# Side-chain edits in a minibinder against a THIF-type NAD/FAD binding fold protein

The target was a THIF-type NAD/FAD binding fold domain-containing protein from Marinobacter.

Target sequence: MTAMIPKAIRTRPRVFENHDYPLRVLLVGAGGNGSECFDGLLRLHTALLALGGKGLSVTVMDDDEVSPSNIVRQRFWPHEIGTNKAIALTHRANLMLGTNWVGLPYRLTDKQQFTHNPNLVITAVDNLESRRMVNRMFSRKLNVFWLDMGCDKDKAQVVFGRFGDNKLTDEWPSVMAHYPDLATREDAENNPSCSAAESLARQDLMINGAVANAAINMLWKVMREGQISFNGVVIDLSSGHSQGMSFLPFAP

Starting minibinder sequence: LDPEDVATLQSLRDEANDLIAAGASAEELDAVLERLERLGRKSGSKVNLDQLFTAYEKVEDAILQQ

Computed backbone of the complex, before any changes:
Amino acid sequence: MTAMIPKAIRTRPRVFENHDYPLRVLLVGAGGNGSECFDGLLRLHTALLALGGKGLSVTVMDDDEVSPSNIVRQRFWPHEIGTNKAIALTHRANLMLGTNWVGLPYRLTDKQQFTHNPNLVITAVDNLESRRMVNRMFSRKLNVFWLDMGCDKDKAQVVFGRFGDNKLTDEWPSVMAHYPDLATREDAENNPSCSAAESLARQDLMINGAVANAAINMLWKVMREGQISFNGVVIDLSSGHSQGMSFLPFAP
Amino acid sequence: LDPEDVATLQSLRDEANDLIAAGASAEELDAVLERLERLGRKSGSKVNLDQLFTAYEKVEDAILQQ
Repeated sequence: MTAMIPKAIRTRPRVFENHDYPLRVLLVGAGGNGSECFDGLLRLHTALLALGGKGLSVTVMDDDEVSPSNIVRQRFWPHEIGTNKAIALTHRANLMLGTNWVGLPYRLTDKQQFTHNPNLVITAVDNLESRRMVNRMFSRKLNVFWLDMGCDKDKAQVVFGRFGDNKLTDEWPSVMAHYPDLATREDAENNPSCSAAESLARQDLMINGAVANAAINMLWKVMREGQISFNGVVIDLSSGHSQGMSFLPFAP
Repeated sequence: LDPEDVATLQSLRDEANDLIAAGASAEELDAVLERLERLGRKSGSKVNLDQLFTAYEKVEDAILQQ
């Protein structure tokens, strides 16, 4: 009896196989989703090393400084107030684990040049234009994948896919394929810096950790298990529901 | 560094440059791209990674300009 692989399963892209060099990861944004995801990247890195691989080489980009309101929901310490978020995170990792991960204290723009393309871009941004920009920057790159995390008050989603304007025939639909209105919808107006109480009113205490853990779990399944049966995860903390996002049928 | 892998990388770099200069098809360029990727996967720690990634991206850019 031949085992049937469900049509909705995807196998690990070659770029995520065990390479004789570290996987290059660009983390865009070091705020709520970004700082939680960064801790997950440390765990993933150490797990990959323990399995005999080369782990991750992470670059973090964010132009923001740590503020007092960040201490509640973001992975920063009081002594880091006034330092750049990307530098604070990577400095801790490098000190604790002996890595040479890179913090860049400026915003990603479409003029950004990289010595070498990342293999994985993780977007932890709070606006739609940044997602559209990143999608344009890496469109048609053959070995660059996209892990997008988005959230609002108590709901979130993560999608792992390829860059570009993917259609039903694409093997790895991105967040743009699952949420096509992202191409044109305007960003909501945001207030500048806010107090810890205002921050908690905007987003639930645990939403960033929930989406970041789901994102890291997707990477772990791809890298460790060699296949995955869901394209993303939708999370609703108010109902306690977490649901996998289906792949679309792929015709090679 | 491993001398055989270093020589393989140099040969792939030379082939990539020659194909790009000749205006080779996307299929020909993709074949070199696959070999660069395989070399990095199997022997990345045994070659100059900066050279490997640079060669890879040169070929990729050439494919994208087709």

Each variant's structure and change in binding were computed predictions, not measurements.

## Variant 1: L64->V

Looking at L64->V in binder helix 3, the predicted binding verdict was favorable relative to the starting design. Valine, like the longer leucine, rested against target R140. Elsewhere, binder D30 gained a salt bridge to target R14, binder E60 gained a hydrogen bond to the backbone of target N143, and binder R41 no longer lay near the like charge of R14. The smaller hydrophobic side chain may have let the helices settle more comfortably. The edit was carried forward.

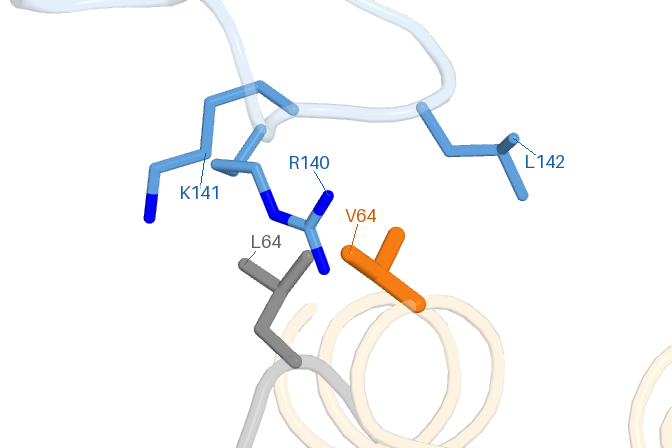
L64->V beside target R140, K141 and L142, with the old side chain gray, the new one orange and target residues blue. Throughout, dashed lines are the polar contacts of just the one model drawn; only those that persist from model to model count as bonds in the text.

## Variant 2: E37->A

The flag on E37->A in binder helix 2 was a predicted affinity gain over the best design so far. Alanine gave up a salt bridge with target R14 but still touched it. Binder L33 now also met R14, and binder Y56 hydrogen-bonded to it, while Y56 and binder E60 lost their hydrogen bonds to target N143. With binder D30 and E34 pairing with R14, another acid was probably dispensable. The edit was kept alongside V64.

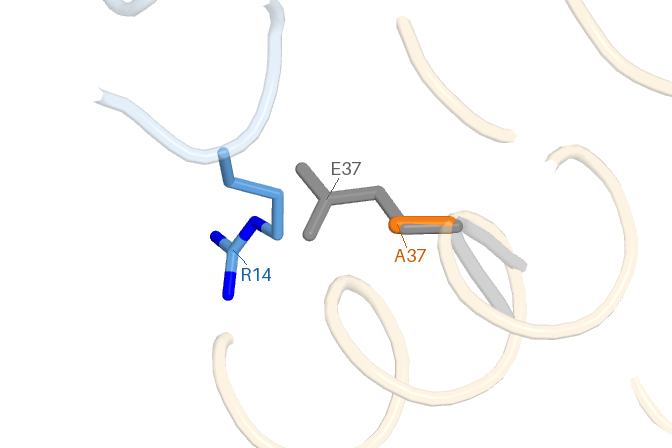
E37->A beside target R14.

## Variant 3: S43->D

For S43->D in binder helix 2, the computed call was far worse. Serine had only grazed target D20, and the aspartate variant had no reliable placement on the target. Repulsion between neighboring carboxylates was a plausible cause. S43 stayed.

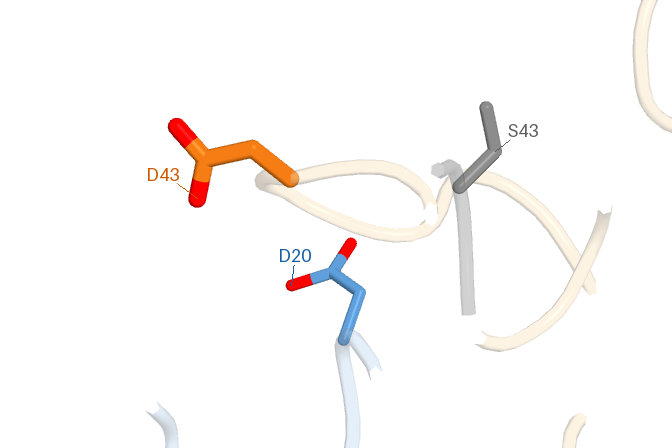
S43->D near target D20, with the variant laid onto the earlier design's pose.

## Variant 4: E34->Y

Looking at E34->Y in binder helix 2, the modelled binding verdict was strongly unfavorable. Glutamate had formed a salt bridge with target R14, which a neutral, bulky tyrosine could not reproduce. No dependable complex emerged, suggesting that this acid mattered more than the one removed from binder position 37. E34 was retained.

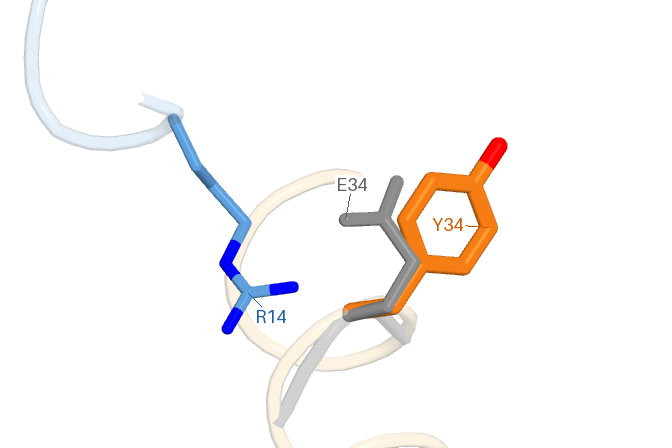
E34->Y near target R14, overlaid on the earlier pose.

## Variant 5: G40->A

The flag on G40->A in binder helix 2 was a large predicted affinity loss. The glycine backbone had hydrogen-bonded to the backbone of target D20, whereas the variant's position was uncertain. Such a close approach of two main chains may have left no room even for a methyl group. The edit was dropped.

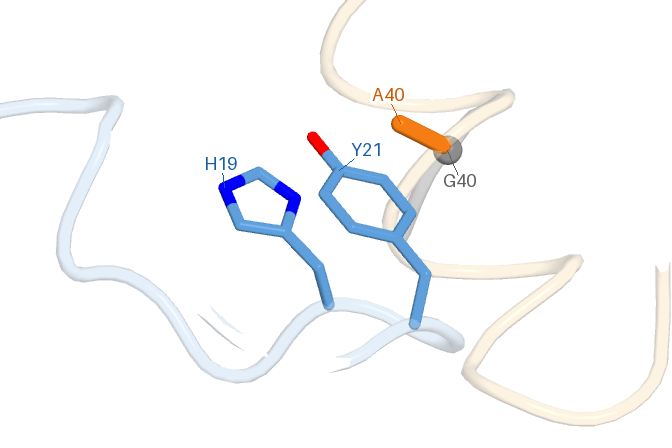
G40->A near target H19 and Y21, overlaid on the earlier pose.

## Variant 6: E57->N

For E57->N in binder helix 3, the predicted call was much worse. Glutamate had lain against target H116 and N117 and hydrogen-bonded to the N117 backbone. The variant found no convincing fit, perhaps because asparagine, shorter and uncharged, could not make the same bond. E57 remained.

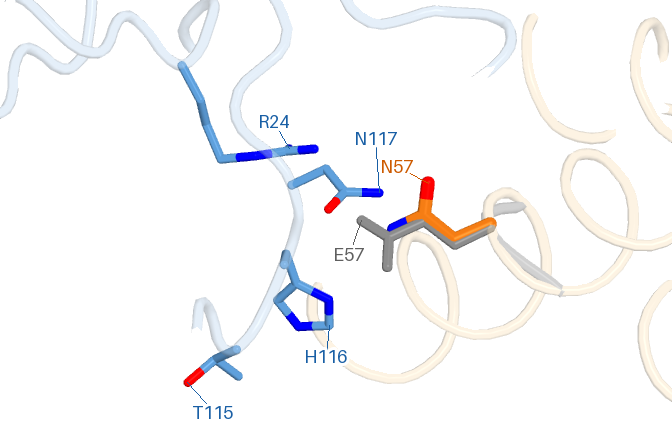
E57->N near target R24, H116 and N117, overlaid on the earlier pose.

## Variant 7: S43->E

Looking at S43->E in binder helix 2, the computed binding verdict was strongly unfavorable. Serine's light touch on target D20 gave way to an unresolved binding mode. The extra reach of glutamate offered no rescue compared with aspartate, consistent with charge repulsion, although crowding could also explain both results. Serine was again kept.

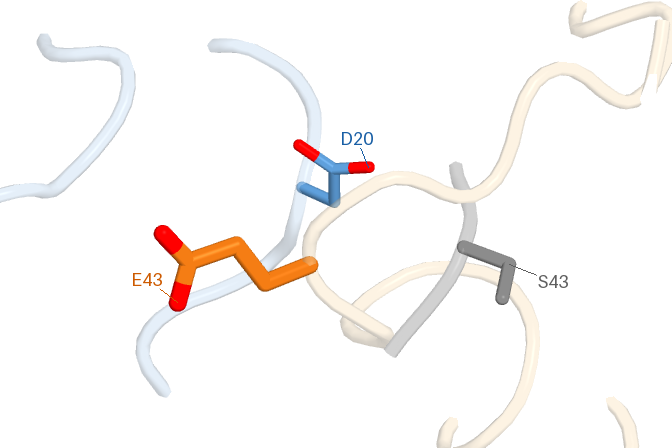
S43->E near target D20, overlaid on the earlier pose.

## Variant 8: G40->N

The flag on G40->N in binder helix 2 was a steep loss of expected affinity. Glycine had made a backbone hydrogen bond with target D20, but the asparagine variant could not be placed with confidence. A polar side chain had now fared poorly as well as a nonpolar one, pointing to a lack of space. G40 stayed.

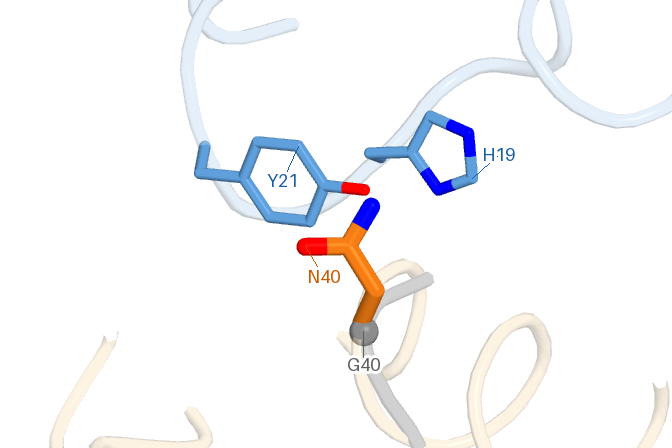
G40->N near target H19 and Y21, overlaid on the earlier pose.

## Variant 9: I63->W

For I63->W in binder helix 3, the modelled call was far worse. Isoleucine had made a hydrophobic contact with target L142, and tryptophan yielded no trustworthy arrangement. Its broad, rigid ring, though also hydrophobic, was probably too large for this spot. The edit was set aside.

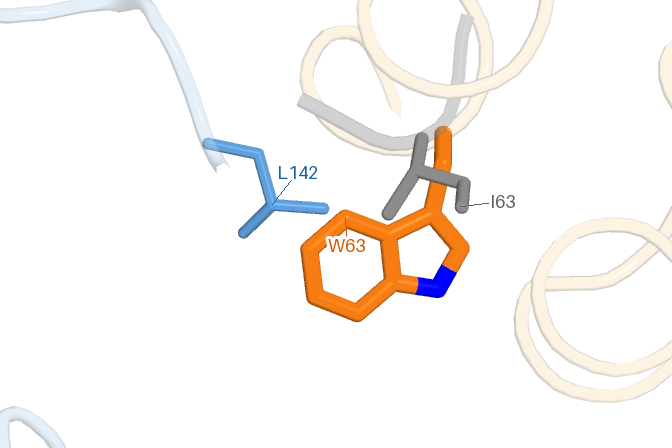
I63->W near target L142, overlaid on the earlier pose.

## Variant 10: D30->E

Looking at D30->E in binder helix 2, the predicted binding verdict was strongly unfavorable. Aspartate had formed a salt bridge with target R14, and glutamate left the complex poorly defined despite keeping the charge. An extra methylene may have misplaced the carboxylate, but the contacts did not explain so large an effect. D30 was retained.

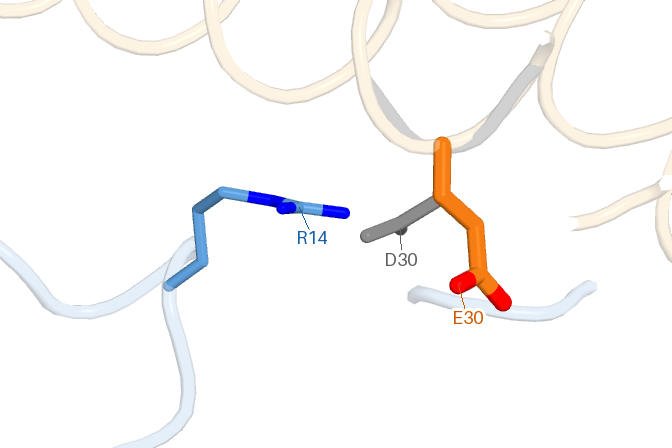
D30->E near target R14, overlaid on the earlier pose.

## Variant 11: V64->D

The flag on V64->D in binder helix 3 was a large computed affinity loss. Valine had nestled against target R140 and L142, while aspartate gave no credible binding mode. An acid might seem a natural partner for arginine, but this position apparently relied on nonpolar contact with the leucine and the arginine's hydrocarbon stem. V64 stayed.

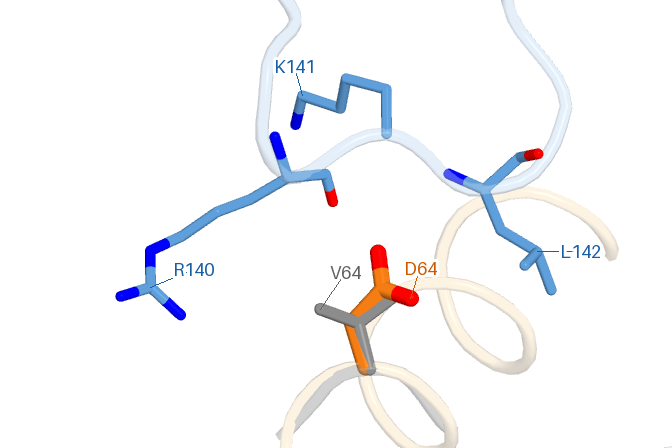
V64->D near target R140, K141 and L142, overlaid on the earlier pose.

## Variant 12: F53->V

For F53->V in binder helix 3, the predicted call was much worse. Phenylalanine had spanned target Y21, R24 and H116, and without it the binder's placement became unreliable. Valine was probably too short to bridge those residues, and it is also less suited to a helix. F53 was kept.

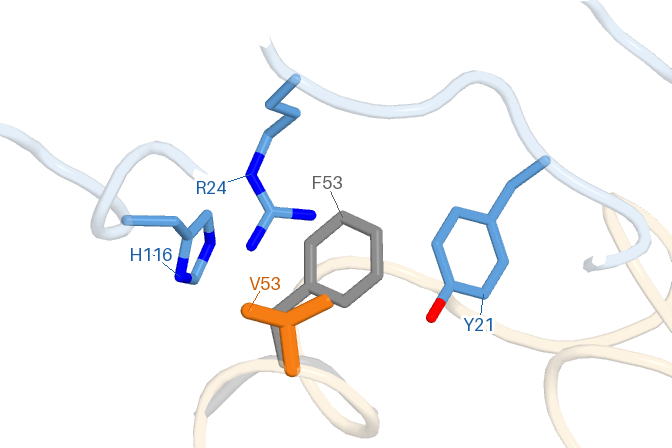
F53->V near target Y21, R24 and H116, overlaid on the earlier pose.

## Variant 13: A37->Y

Looking at A37->Y in binder helix 2, the modelled binding verdict was favorable. Tyrosine preserved alanine's contact with target R14 and also reached target H19. Binder Y56 traded its hydrogen bond to R14 for packing and a hydrogen bond with target Y21. Aromatic rings can lie against both arginine and histidine, so broader contact may have helped. The result also suggested that the original glutamate's drawback had been its chemistry more than its size. Y37 joined V64 in the best design so far.

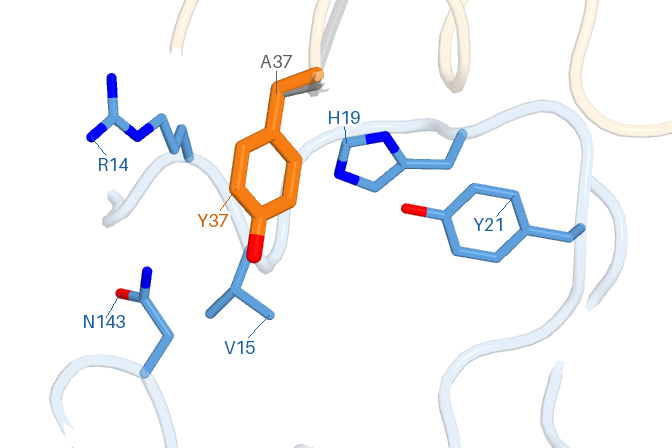
A37->Y among target R14, V15, H19, Y21 and N143.

## Variant 14: R41->M

The flag on R41->M in binder helix 2 was a large predicted affinity loss. Arginine had lain against target E17 and H19 and formed a salt bridge with E17. Methionine instead touched target N166, outside that site, implying that the binder had shifted. A nonpolar side chain may have been a poor match for the polar loop around E17. The edit was discarded.

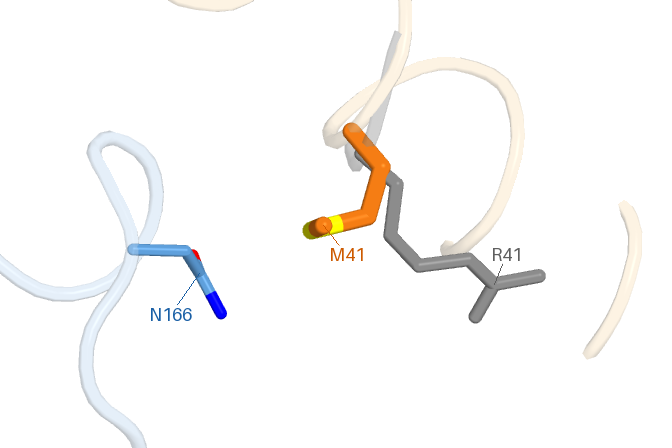
R41->M near target N166, with the old binder laid onto the new pose.

## Variant 15: R41->K

For R41->K in binder helix 2, the computed call was no real difference. Lysine maintained both the salt bridge with target E17 and the contact with target H19, so one long, positive side chain apparently stood in for another. The best design so far kept R41.

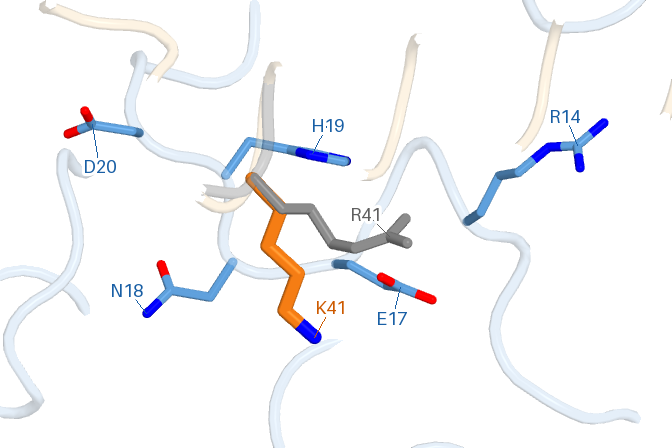
R41->K beside target R14, E17, N18, H19 and D20.

## Variant 16: T54->Y

Looking at T54->Y in binder helix 3, the predicted binding verdict was neutral. Threonine and tyrosine each only brushed target H116. The position seemed to lie at the rim of the interface, where a larger ring neither clashed nor added useful contact. T54 remained.

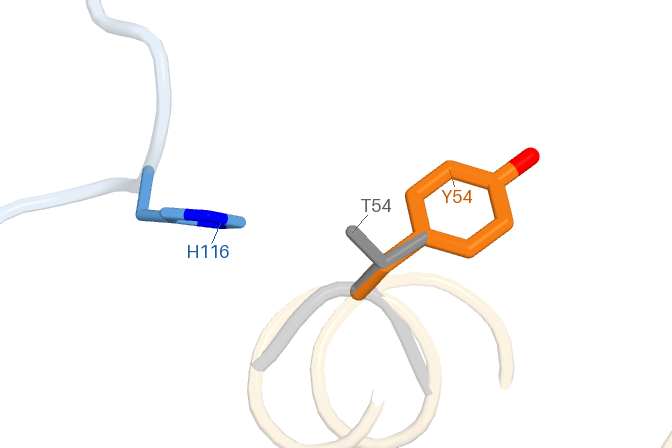
T54->Y beside target H116.

## Variant 17: R41->Q

The flag on R41->Q in binder helix 2 was little change in expected affinity. Glutamine lost arginine's salt bridge and only skimmed target E17, N18, H19 and D20, but binder R38 picked up a salt bridge with E17. That replacement may have offset the loss. Taken with lysine and methionine, this suggested that position 41 needed polarity more than charge. The edit was not carried forward.

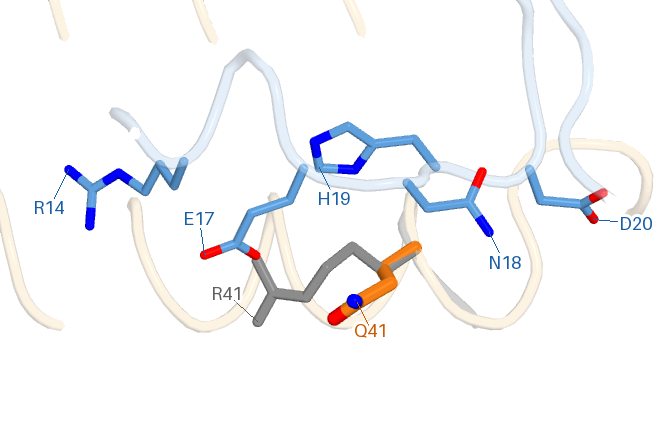
R41->Q beside target R14, E17, N18, H19 and D20.

## The final design and what the target wants

The best design overall was variant 13, which carried E37->Y/L64->V relative to the starting design and was predicted to bind far better, with a confidently modelled interface.

Final sequence: LDPEDVATLQSLRDEANDLIAAGASAEELDAVLERLYRLGRKSGSKVNLDQLFTAYEKVEDAIVQQ

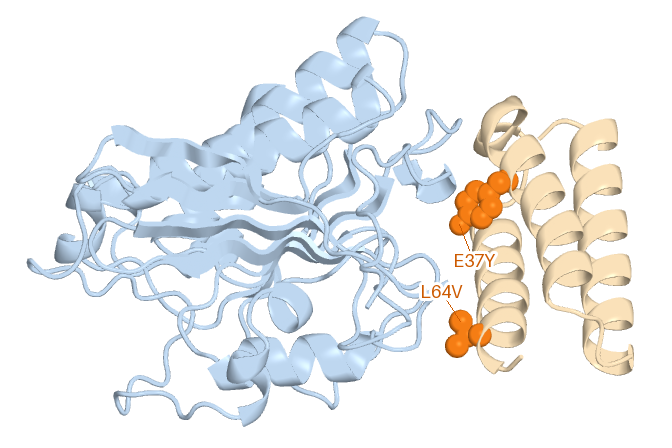
The whole final complex, with the target pale blue, the binder pale orange and side chains that differ from the start as orange spheres.

On binder helix 2, the predictions favored surrounding target R14 with the acids D30 and E34, the nonpolar L33, and a tyrosine at 37 that also reached target H19. They favored glycine at 40, which joined binder G44 and S45 in hydrogen bonding to target D20, and a positive or polar residue at 41 near target E17.

On binder helix 3, they favored an aromatic F53 across target Y21, R24 and H116, a glutamate at 57 reaching the backbone of target N117, and the modestly sized hydrophobic I63 and V64 against target L142, with V64 also meeting target R140. Binder L49, D50, Y56, E60 and D61 made further contacts but were never edited, while position 54 accepted tyrosine without benefit.

The predictions argued against acids at binder positions 43 and 64, a side chain at 40, methionine at 41, tyrosine at 34 and tryptophan at 63. They also disfavored shortening F53 or E57, and even lengthening D30 with its charge intact.